Client: The target is the bacterial UPF0102 protein SAMN06264868_10488.

Target sequence: MNNKTKIGKEKEDIAVEYLKNKGYQIIARNFKSRFGEIDIIAKDKNTIIIVEVRSKSYDSFGYPQETITKSKIEKIIKTTYQFLSKNDIYFEELRFDVIAILKDNILHIENAFEIR

Starting nanobody sequence: EVQLVESGGGLVQPGGSLRLSCAASRFPSKFPKLYWVRQAPGKGLEWVSEIDKVRRTTKYPDSVKGRFTISRDNAKNTLYLQMNSLRPEDTAVYYCAAGSFTGGSSGDLSLIDYRGQGTLVTVSS

Structure prediction before any mutation:
């Protein structure tokens, strides 16, 4: 495992523990399709939560933010359809979140990107 | 198997309102898009609304935009169509429908895998 892959896995592990501590059930990790990959799929009661894990970055106002590209959003959406087609999991709501991590600092952004 | 049952149709005067319901025992998760479609006498199927749980969007053709509202209550496994400012040209059999395709065009009726038997809406004075 190279250094970038190890660091990415460590961030994913931190995100998983954070989500578990919030009371979320982890449904899947690194779910792949021909369109892309979803880092974490979690469930909170009847809400499926699609989670993208990222390194924190900051804008000129100190706000930890990176815009997720429309191309990345589309890959996540198409992969979500693939997950649902293969898994008959009951849910009432579906949500897309970002967990941004820098060292031990976690920023959890619920409903993190606009889907159109 | 998915069974969809529409209700709420009837005779209504122009300018009136009507709310259609579509009941299922469970909307399967593999069909995150649900639709209302209609068939006027002597015409083909026309889509009139779409709701998408993944994209969290609703869509309407110009012919009904601003007058019709689709919604779903996942806990009750029910899809609704609120129809306001009804016109005689809205007269049709209305069907709720589910499709298996992801990310396709809103107007592509070939993507519909299931539909119910329909409920008749007549708009006449």
């Amino acid at each position: 495992m190279n250094n970038k892959t190890k660091i990415g896995k460590e961030k994913e592990d931190i995100a998983v523990e954070y989500l578990k501590n919030k009371g979320y059930q982890i449904i899947a990790r690194n779910f792949k399709s021909r369109f892309g990959e979803i880092d974490i799929i979690a469930k909170d009661k009847n809400t499926i939560i699609i989670v993208e894990v990222r390194s924190k970055s900051y804008d000129s106002f100190g706000y930890p933010q990176e815009t997720i590209t429309k191309s990345k959003i589309e890959k996540i959406i198409k992969t979500t359809y693939q997950f649902l087609s293969k898994n008959d999991i009951y849910f009432e709501e579906l949500r897309f979140d970002v967990i941004a991590i820098l060292k031990d600092n976690i920023l959890h952004i619920e409903n993190a990107f606009e889907i159109r | 198997e998915v069974q969809l049952v529409e209700s709420g149709g009837g005779l209504v005067q122009p300018g009136g309102s009507l709310r259609l319901s579509c009941a299922a025992s469970r909307f399967p998760s593999k069909f995150p898009k649900l639709y209302w479609v209609r068939q006027a006498p002597g015409k083909g199927l026309e889509w009139v609304s779409e709701i998408d749980k993944v994209r969290r969007t609703t869509k309407y053709p110009d012919s009904v935009k601003g007058r019709f509202t689709i919604s779903r209550d996942n806990a009750k496994n029910t899809l609704y169509l609120q129809m306001n400012s009804l016109r005689p040209e809205d007269t049709a059999v209305y069907y709720c429908a589910a499709g298996s395709f992801t990310g396709g065009s809103s107007g592509d009726l070939s993507l519909i895998d299931y539909r119910g038997q329909g409920t008749l809406v007549t708009v006449s004075s």

Consultant: Every binding outcome here is computed from predicted structures, and neither structures nor outcomes are measured.

Client: True or false: changing the binder's arginine 26 to valine weakens binding.

Consultant: True, it is predicted to bind less tightly. Arg26, in CDR1, forms a salt bridge with target Asp88. Valine is short and uncharged, and the variant has no reliable pose, plausibly because nothing else pairs with that charge. The start remains the parent sequence, the best design so far, on which the next step builds.

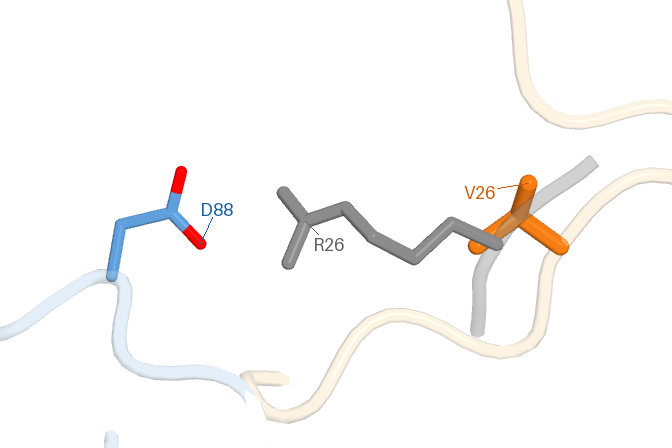
Arginine 26 to valine near target Asp88, with the old side chain gray, the new one orange and the target residue blue. Throughout, dashed lines are the polar contacts of just the one model drawn; a bond that most other predictions lack is treated as absent in the text.

Client: Does arginine 26 to lysine, with lysine 53 to asparagine, improve affinity?

Consultant: No, predicted affinity drops sharply. In CDR2, Lys53 lies against target Phe91 and hydrogen-bonds to its backbone. Asparagine may be too short for that, and binder Lys26 keeps the charge with less reach. The variant does not dock convincingly, and either substitution could be responsible.

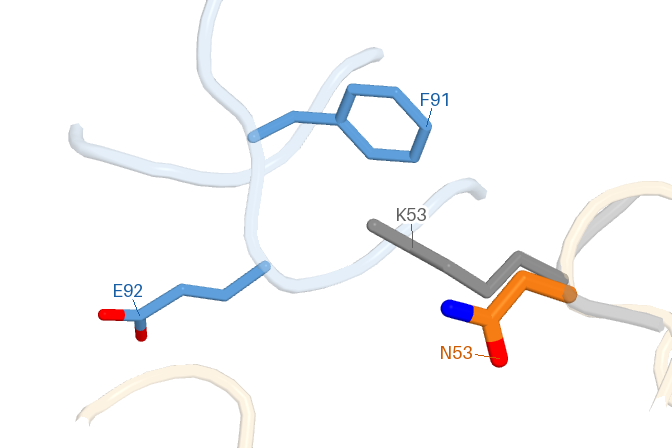
Lysine 53 to asparagine, overlaid on the parent pose by target Phe91 and Glu92.

Client: Do proline 28 to glycine, serine 29 to isoleucine and arginine 55 to leucine leave the target more firmly bound?

Consultant: No, far less firmly in the prediction, with no settled pose. In CDR1, Pro28 only grazes target Asp88, while Ser29 hydrogen-bonds to the backbone of target Ile89. CDR2's Arg55 pairs with target Glu74 and rests on Ile77 and Ile115. Leucine could offer nonpolar contact, but no salt bridge.

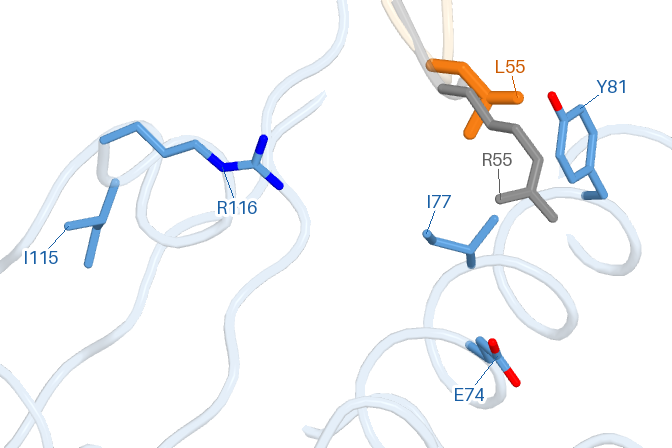
Arginine 55 to leucine near target Glu74, Ile77 and Ile115.

Client: How does valine 54 to tyrosine, with threonine 102 to tyrosine, compare with the parent sequence?

Consultant: Its predicted affinity falls far short. CDR2's Val54 nestles against target Thr80, Tyr81 and Phe96, whereas CDR3's Thr102 has no lasting contact. A large ring may not fit valine's space, though no dependable pose confirms this.

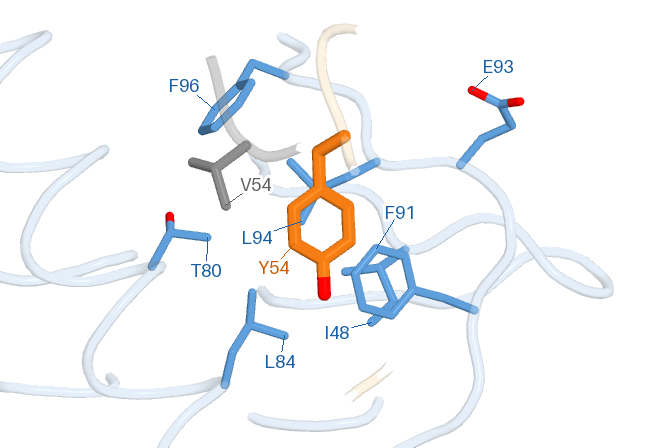
Valine 54 to tyrosine, overlaid on the parent pose among target Thr80, Leu84, Leu94 and Phe96.

Client: True or false: serine 29 to lysine, aspartate 52 to isoleucine and threonine 102 to phenylalanine together weaken binding.

Consultant: True, predicted binding is much weaker, and the pose is uncertain. Isoleucine cannot make the hydrogen bond from CDR2's Asp52 to target Tyr81, and lysine may crowd the target loop around Ile89 and Phe91, where the small serine fits.

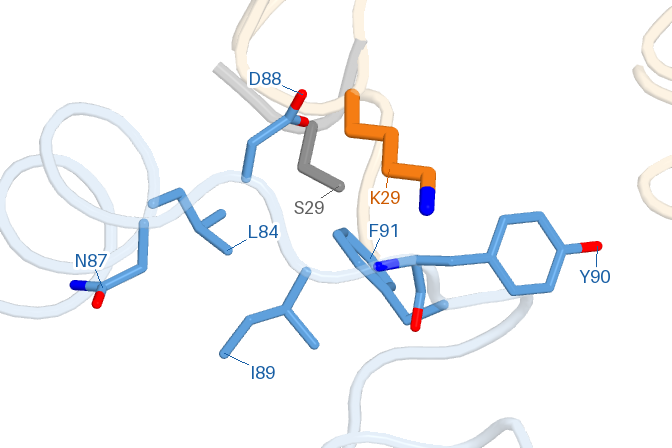
Serine 29 to lysine, overlaid on the parent pose by target Ile89, Tyr90 and Phe91.

Client: Does affinity improve with arginine 26 to glutamine, serine 29 to threonine and arginine 55 to leucine?

Consultant: No, computed affinity drops. The binder loses the charges that pair with target Asp88 and Glu74, and threonine adds a branch beside Phe91. No clear pose shows which matters most.

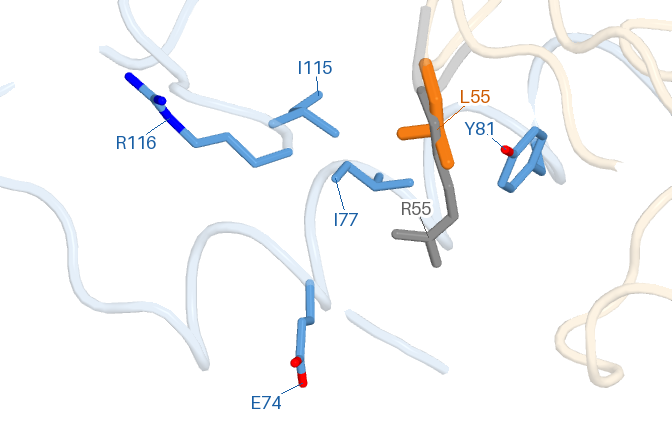
Arginine 55 to leucine beside target Glu74, Ile77 and Arg116.

Client: Is the target held more firmly with arginine 26 to tyrosine and aspartate 52 to glutamate?

Consultant: No, the modelled hold is far weaker, with no trustworthy pose. Tyrosine gives up the salt bridge to target Asp88. Glutamate keeps aspartate's charge, but its extra carbon may misplace the hydrogen bond to target Tyr81.

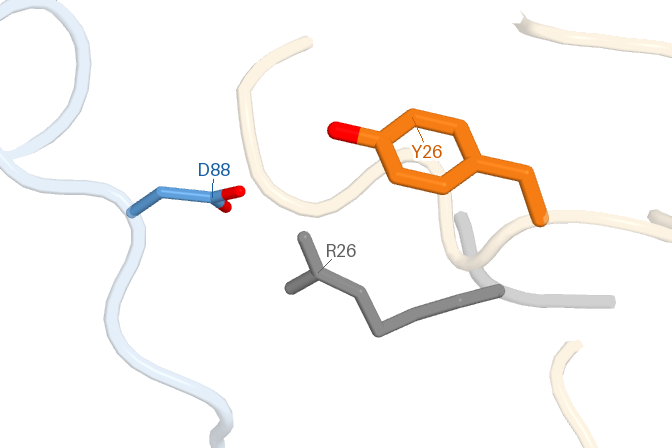
Arginine 26 to tyrosine, overlaid on the parent pose near target Asp88.

Client: How does lysine 30 to arginine, with leucine 111 to alanine, compare?

Consultant: It outperforms the parent sequence in predicted affinity, and both substitutions carry forward. CDR1's Lys30 only brushes target Leu84 and Ser85, whereas Arg30 rests on Ser85 and forms a salt bridge with Asp88. Binder Lys33 and Phe101 also gain contact with target Tyr81 and Phe35, respectively. CDR3 position 111 has no stable contact either way, so arginine's longer reach is the likelier cause, though it is not tested alone.

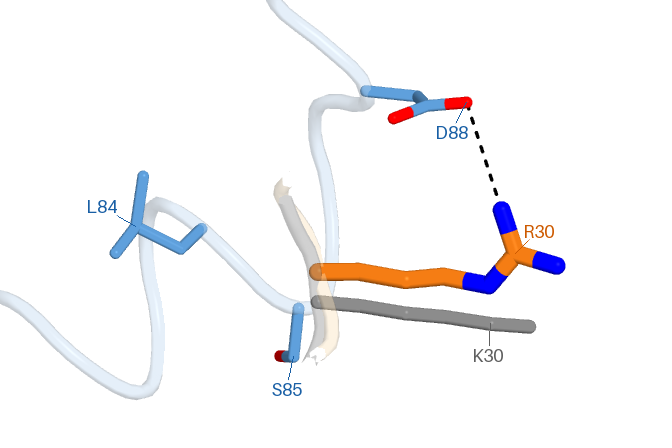
Lysine 30 to arginine near target Leu84, Ser85 and Asp88.

Client: True or false: arginine 26 to isoleucine, proline 28 to asparagine and arginine 56 to asparagine loosen binding.

Consultant: False; predicted binding is roughly equal, so the parent sequence stays. Binder Ile26 loses the salt bridge to target Asp88, but Asn28 hydrogen-bonds there, and binder Ser29 gains contacts nearby. In CDR2, position 56 loses its hydrogen bond to target Asn111, and Lys53 its bond to target Phe91. Gains and losses may cancel, and Arg30 may make the binder's Arg26 less necessary.

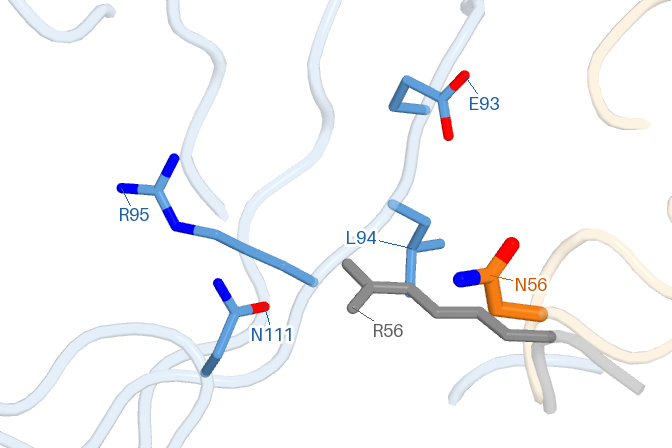
Arginine 56 to asparagine near target Glu93, Leu94 and Asn111.

Client: Does lysine 33 to phenylalanine improve affinity?

Consultant: Yes, predicted affinity improves, and this becomes the parent sequence. Both side chains at this CDR1 position lie against target Tyr81, but an aromatic ring probably suits that tyrosine better. Binder Arg26 shifts from target Asp88 to Tyr90, binder Ser29 gains contacts with Tyr90 and Phe91, and CDR3's Phe101 loses its packing.

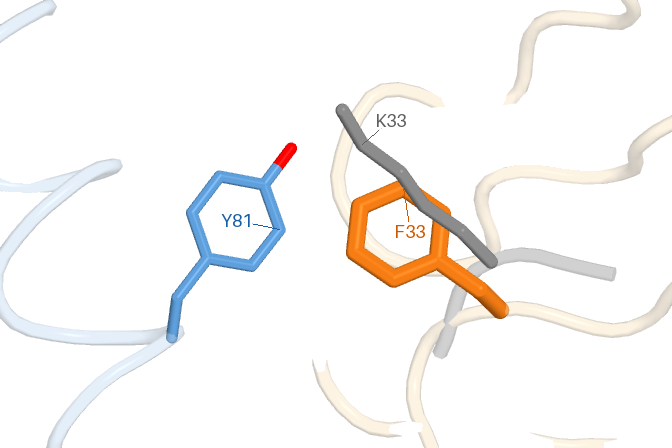
Lysine 33 to phenylalanine beside target Tyr81.

Client: Where does arginine 26 to tryptophan, with proline 32 to phenylalanine, stand?

Consultant: It falls short in predicted affinity. Binder Trp26 still meets target Tyr90, and CDR1's Phe32 still meets target Tyr81 and Leu84. However, neighbouring Phe33 loses its contact with Tyr81, suggesting that the added bulk displaces it.

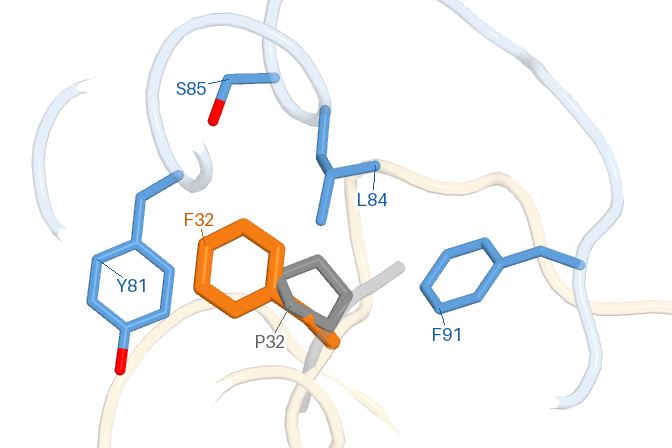
Proline 32 to phenylalanine near target Tyr81 and Leu84.

Client: True or false: arginine 30 to serine, with lysine 53 to tyrosine, weakens binding.

Consultant: True, it is expected to bind far less tightly. Binder Ser30 touches target Leu84 and Ser85 but cannot form the salt bridge to Asp88. Binder Tyr53 stays against target Phe91 without the backbone hydrogen bond, and Val54 loses target Phe96. The missing charge pair is a plausible contributor.

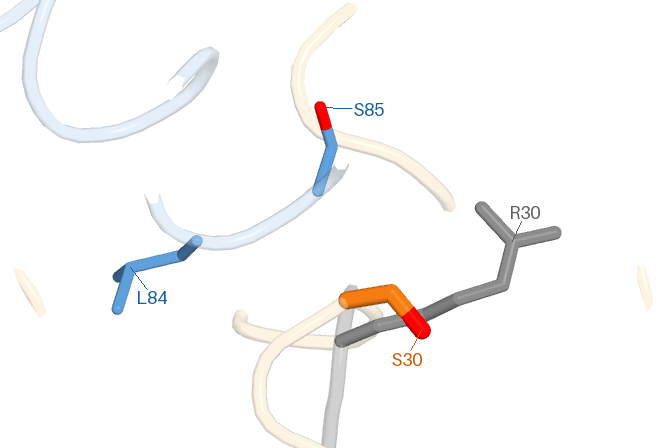
Arginine 30 to serine near target Leu84 and Ser85, with the parent overlaid on the new pose.

Client: Does phenylalanine 101 to tyrosine raise affinity?

Consultant: No, predicted affinity is steady, and the parent sequence is kept. Neither ring at this CDR3 position consistently touches the target, so the added hydroxyl appears to have no partner.

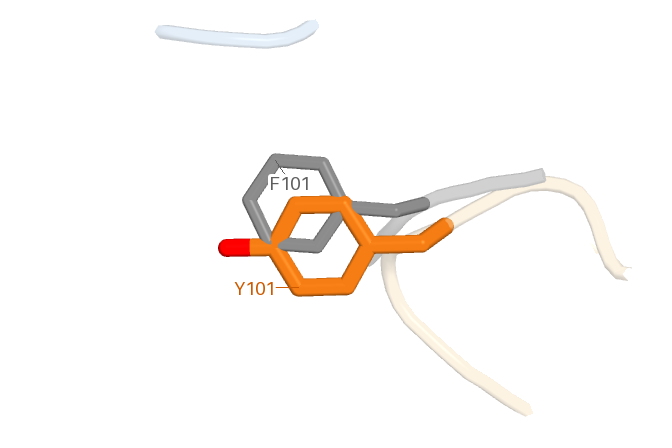
Phenylalanine 101 to tyrosine, with no target residue near enough to draw.

Client: Do aspartate 52 to isoleucine and arginine 55 to leucine give a firmer hold?

Consultant: No, the predicted hold is far weaker, and no convincing pose emerges. Both original side chains hydrogen-bond to target Tyr81, and the arginine also pairs with target Glu74. Nonpolar replacements can supply none of those bonds, which probably explains the loss.

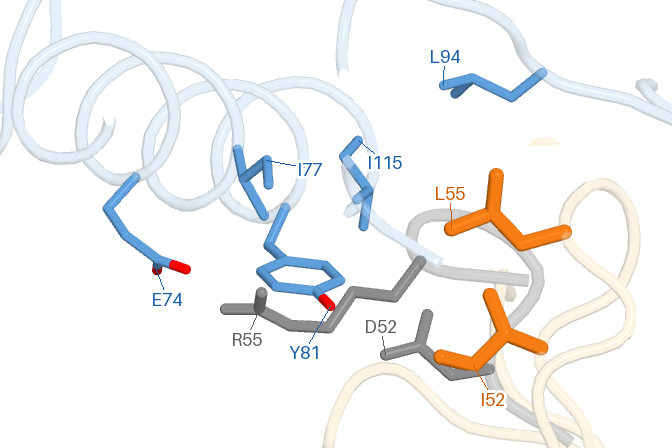
Arginine 55 to leucine and aspartate 52 to isoleucine, overlaid on the parent pose by target Glu74, Ile77 and Tyr81.

Client: How does arginine 30 to tyrosine, with aspartate 52 to phenylalanine, compare?

Consultant: It falls far short in computed affinity, with an uncertain pose. This step removes the charge facing target Asp88 and a hydrogen-bond partner for target Tyr81, and the rings may also crowd the interface.

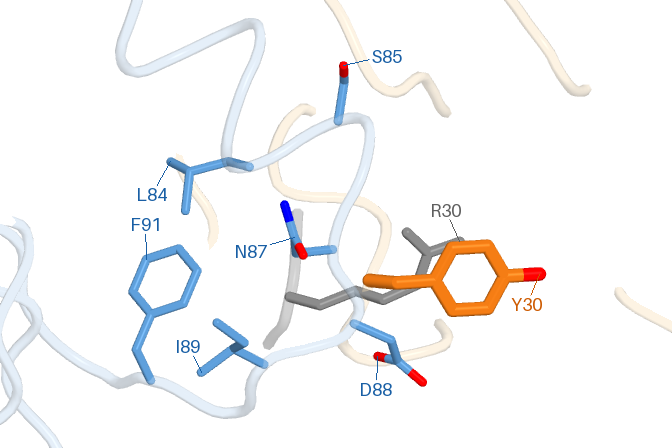
Arginine 30 to tyrosine near target Leu84, Ser85 and Asp88.

Client: True or false: serine 29 to glycine, proline 32 to alanine and arginine 56 to tyrosine weaken binding.

Consultant: False; predicted binding is far tighter, and all three enter the parent sequence. Binder Gly29 trades contacts with target Tyr90 and Phe91 for a hydrogen bond from its backbone to Asp88, and binder Arg30 adds another. Binder Ala32 keeps target Tyr81 but lets go of Leu84. Binder Tyr56 retains the bond to target Leu94's backbone and swaps Asn111 for Glu93. Smaller residues may let CDR1 settle closer, but no single substitution can take the credit.

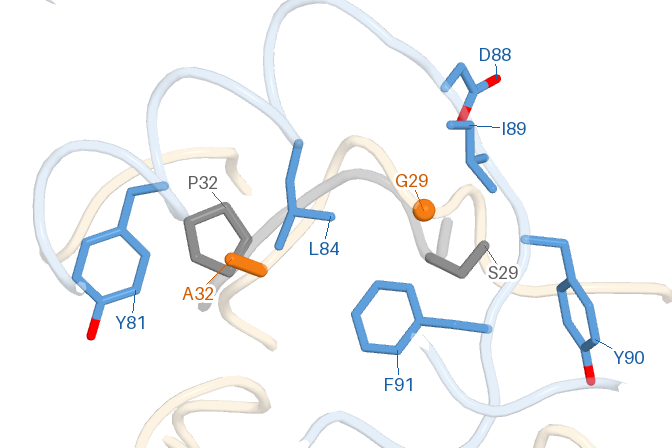
Serine 29 to glycine and proline 32 to alanine near target Tyr81, Leu84 and Asp88, with the parent overlaid on the new pose.

Client: Does arginine 26 to glycine, with glycine 29 to alanine, improve affinity?

Consultant: No, predicted affinity drops steeply, leaving no reliable pose. Binder Gly26 has no side chain to lay against target Tyr90, and alanine may disfavor the backbone shape that reaches target Asp88.

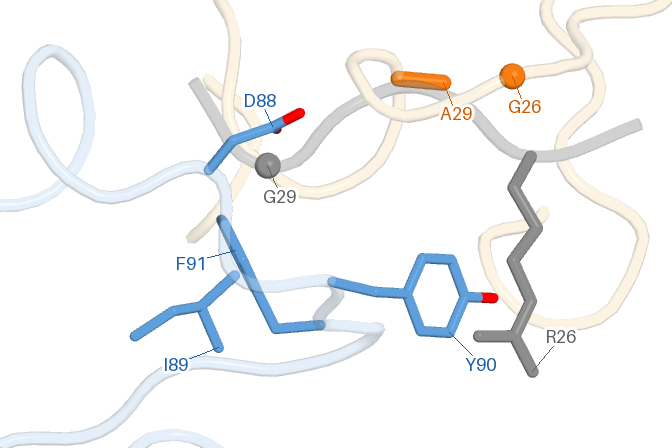
Glycine 29 to alanine and arginine 26 to glycine, overlaid on the parent pose by target Asp88 and Tyr90.

Client: Is the target bound more firmly with arginine 30 to tyrosine and phenylalanine 33 to leucine?

Consultant: No, much less firmly by prediction, and the docking is unresolved. Tyrosine cannot keep the salt bridge to target Asp88, and leucine offers target Tyr81 no aromatic face. Either loss could contribute.

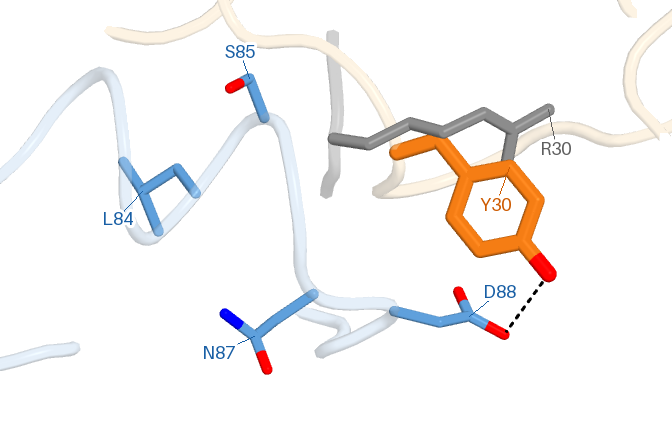
Arginine 30 to tyrosine beside target Ser85, Asn87 and Asp88.

Client: Which design is best overall?

Consultant: The one carrying Gly29, Arg30, Ala32, Phe33, Tyr56 and Ala111, which is predicted to bind far better than the start and has a confidently modelled interface.

Its sequence: EVQLVESGGGLVQPGGSLRLSCAASRFPGRFAFLYWVRQAPGKGLEWVSEIDKVRYTTKYPDSVKGRFTISRDNAKNTLYLQMNSLRPEDTAVYYCAAGSFTGGSSGDLSAIDYRGQGTLVTVSS

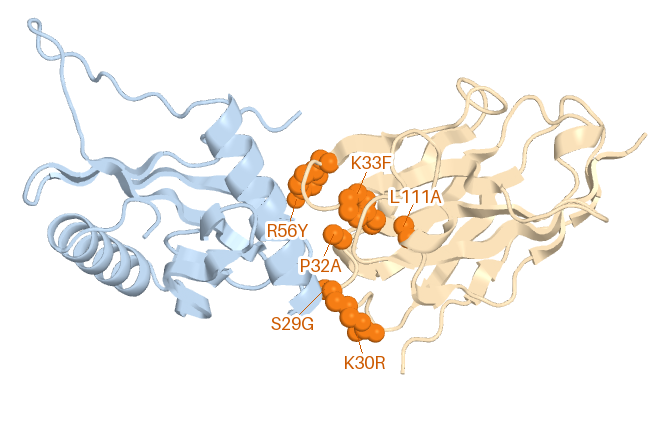
The final complex, with the target pale blue, the binder pale orange and side chains that differ from the start as orange spheres.

Client: What does this target want from a binder?

Consultant: The predictions favor an interface carried by CDR1 and CDR2. In CDR1, that means arginine at 30 for target Asp88, an aromatic ring at 33 for target Tyr81, and small residues at 29 and 32. In CDR2, they favor Asp52 bonding to target Tyr81, Lys53 along target Phe91, a compact Val54 against target Thr80 and Phe96, Arg55 paired with target Glu74, and Tyr56 bonding to target Glu93 and Leu94.

They disfavor added bulk at binder positions 29, 32 and 54, and loss of charge at 30, 52 and 55. Most of these preferences are inferred from combined substitutions, and only the gain from Phe33 is isolated.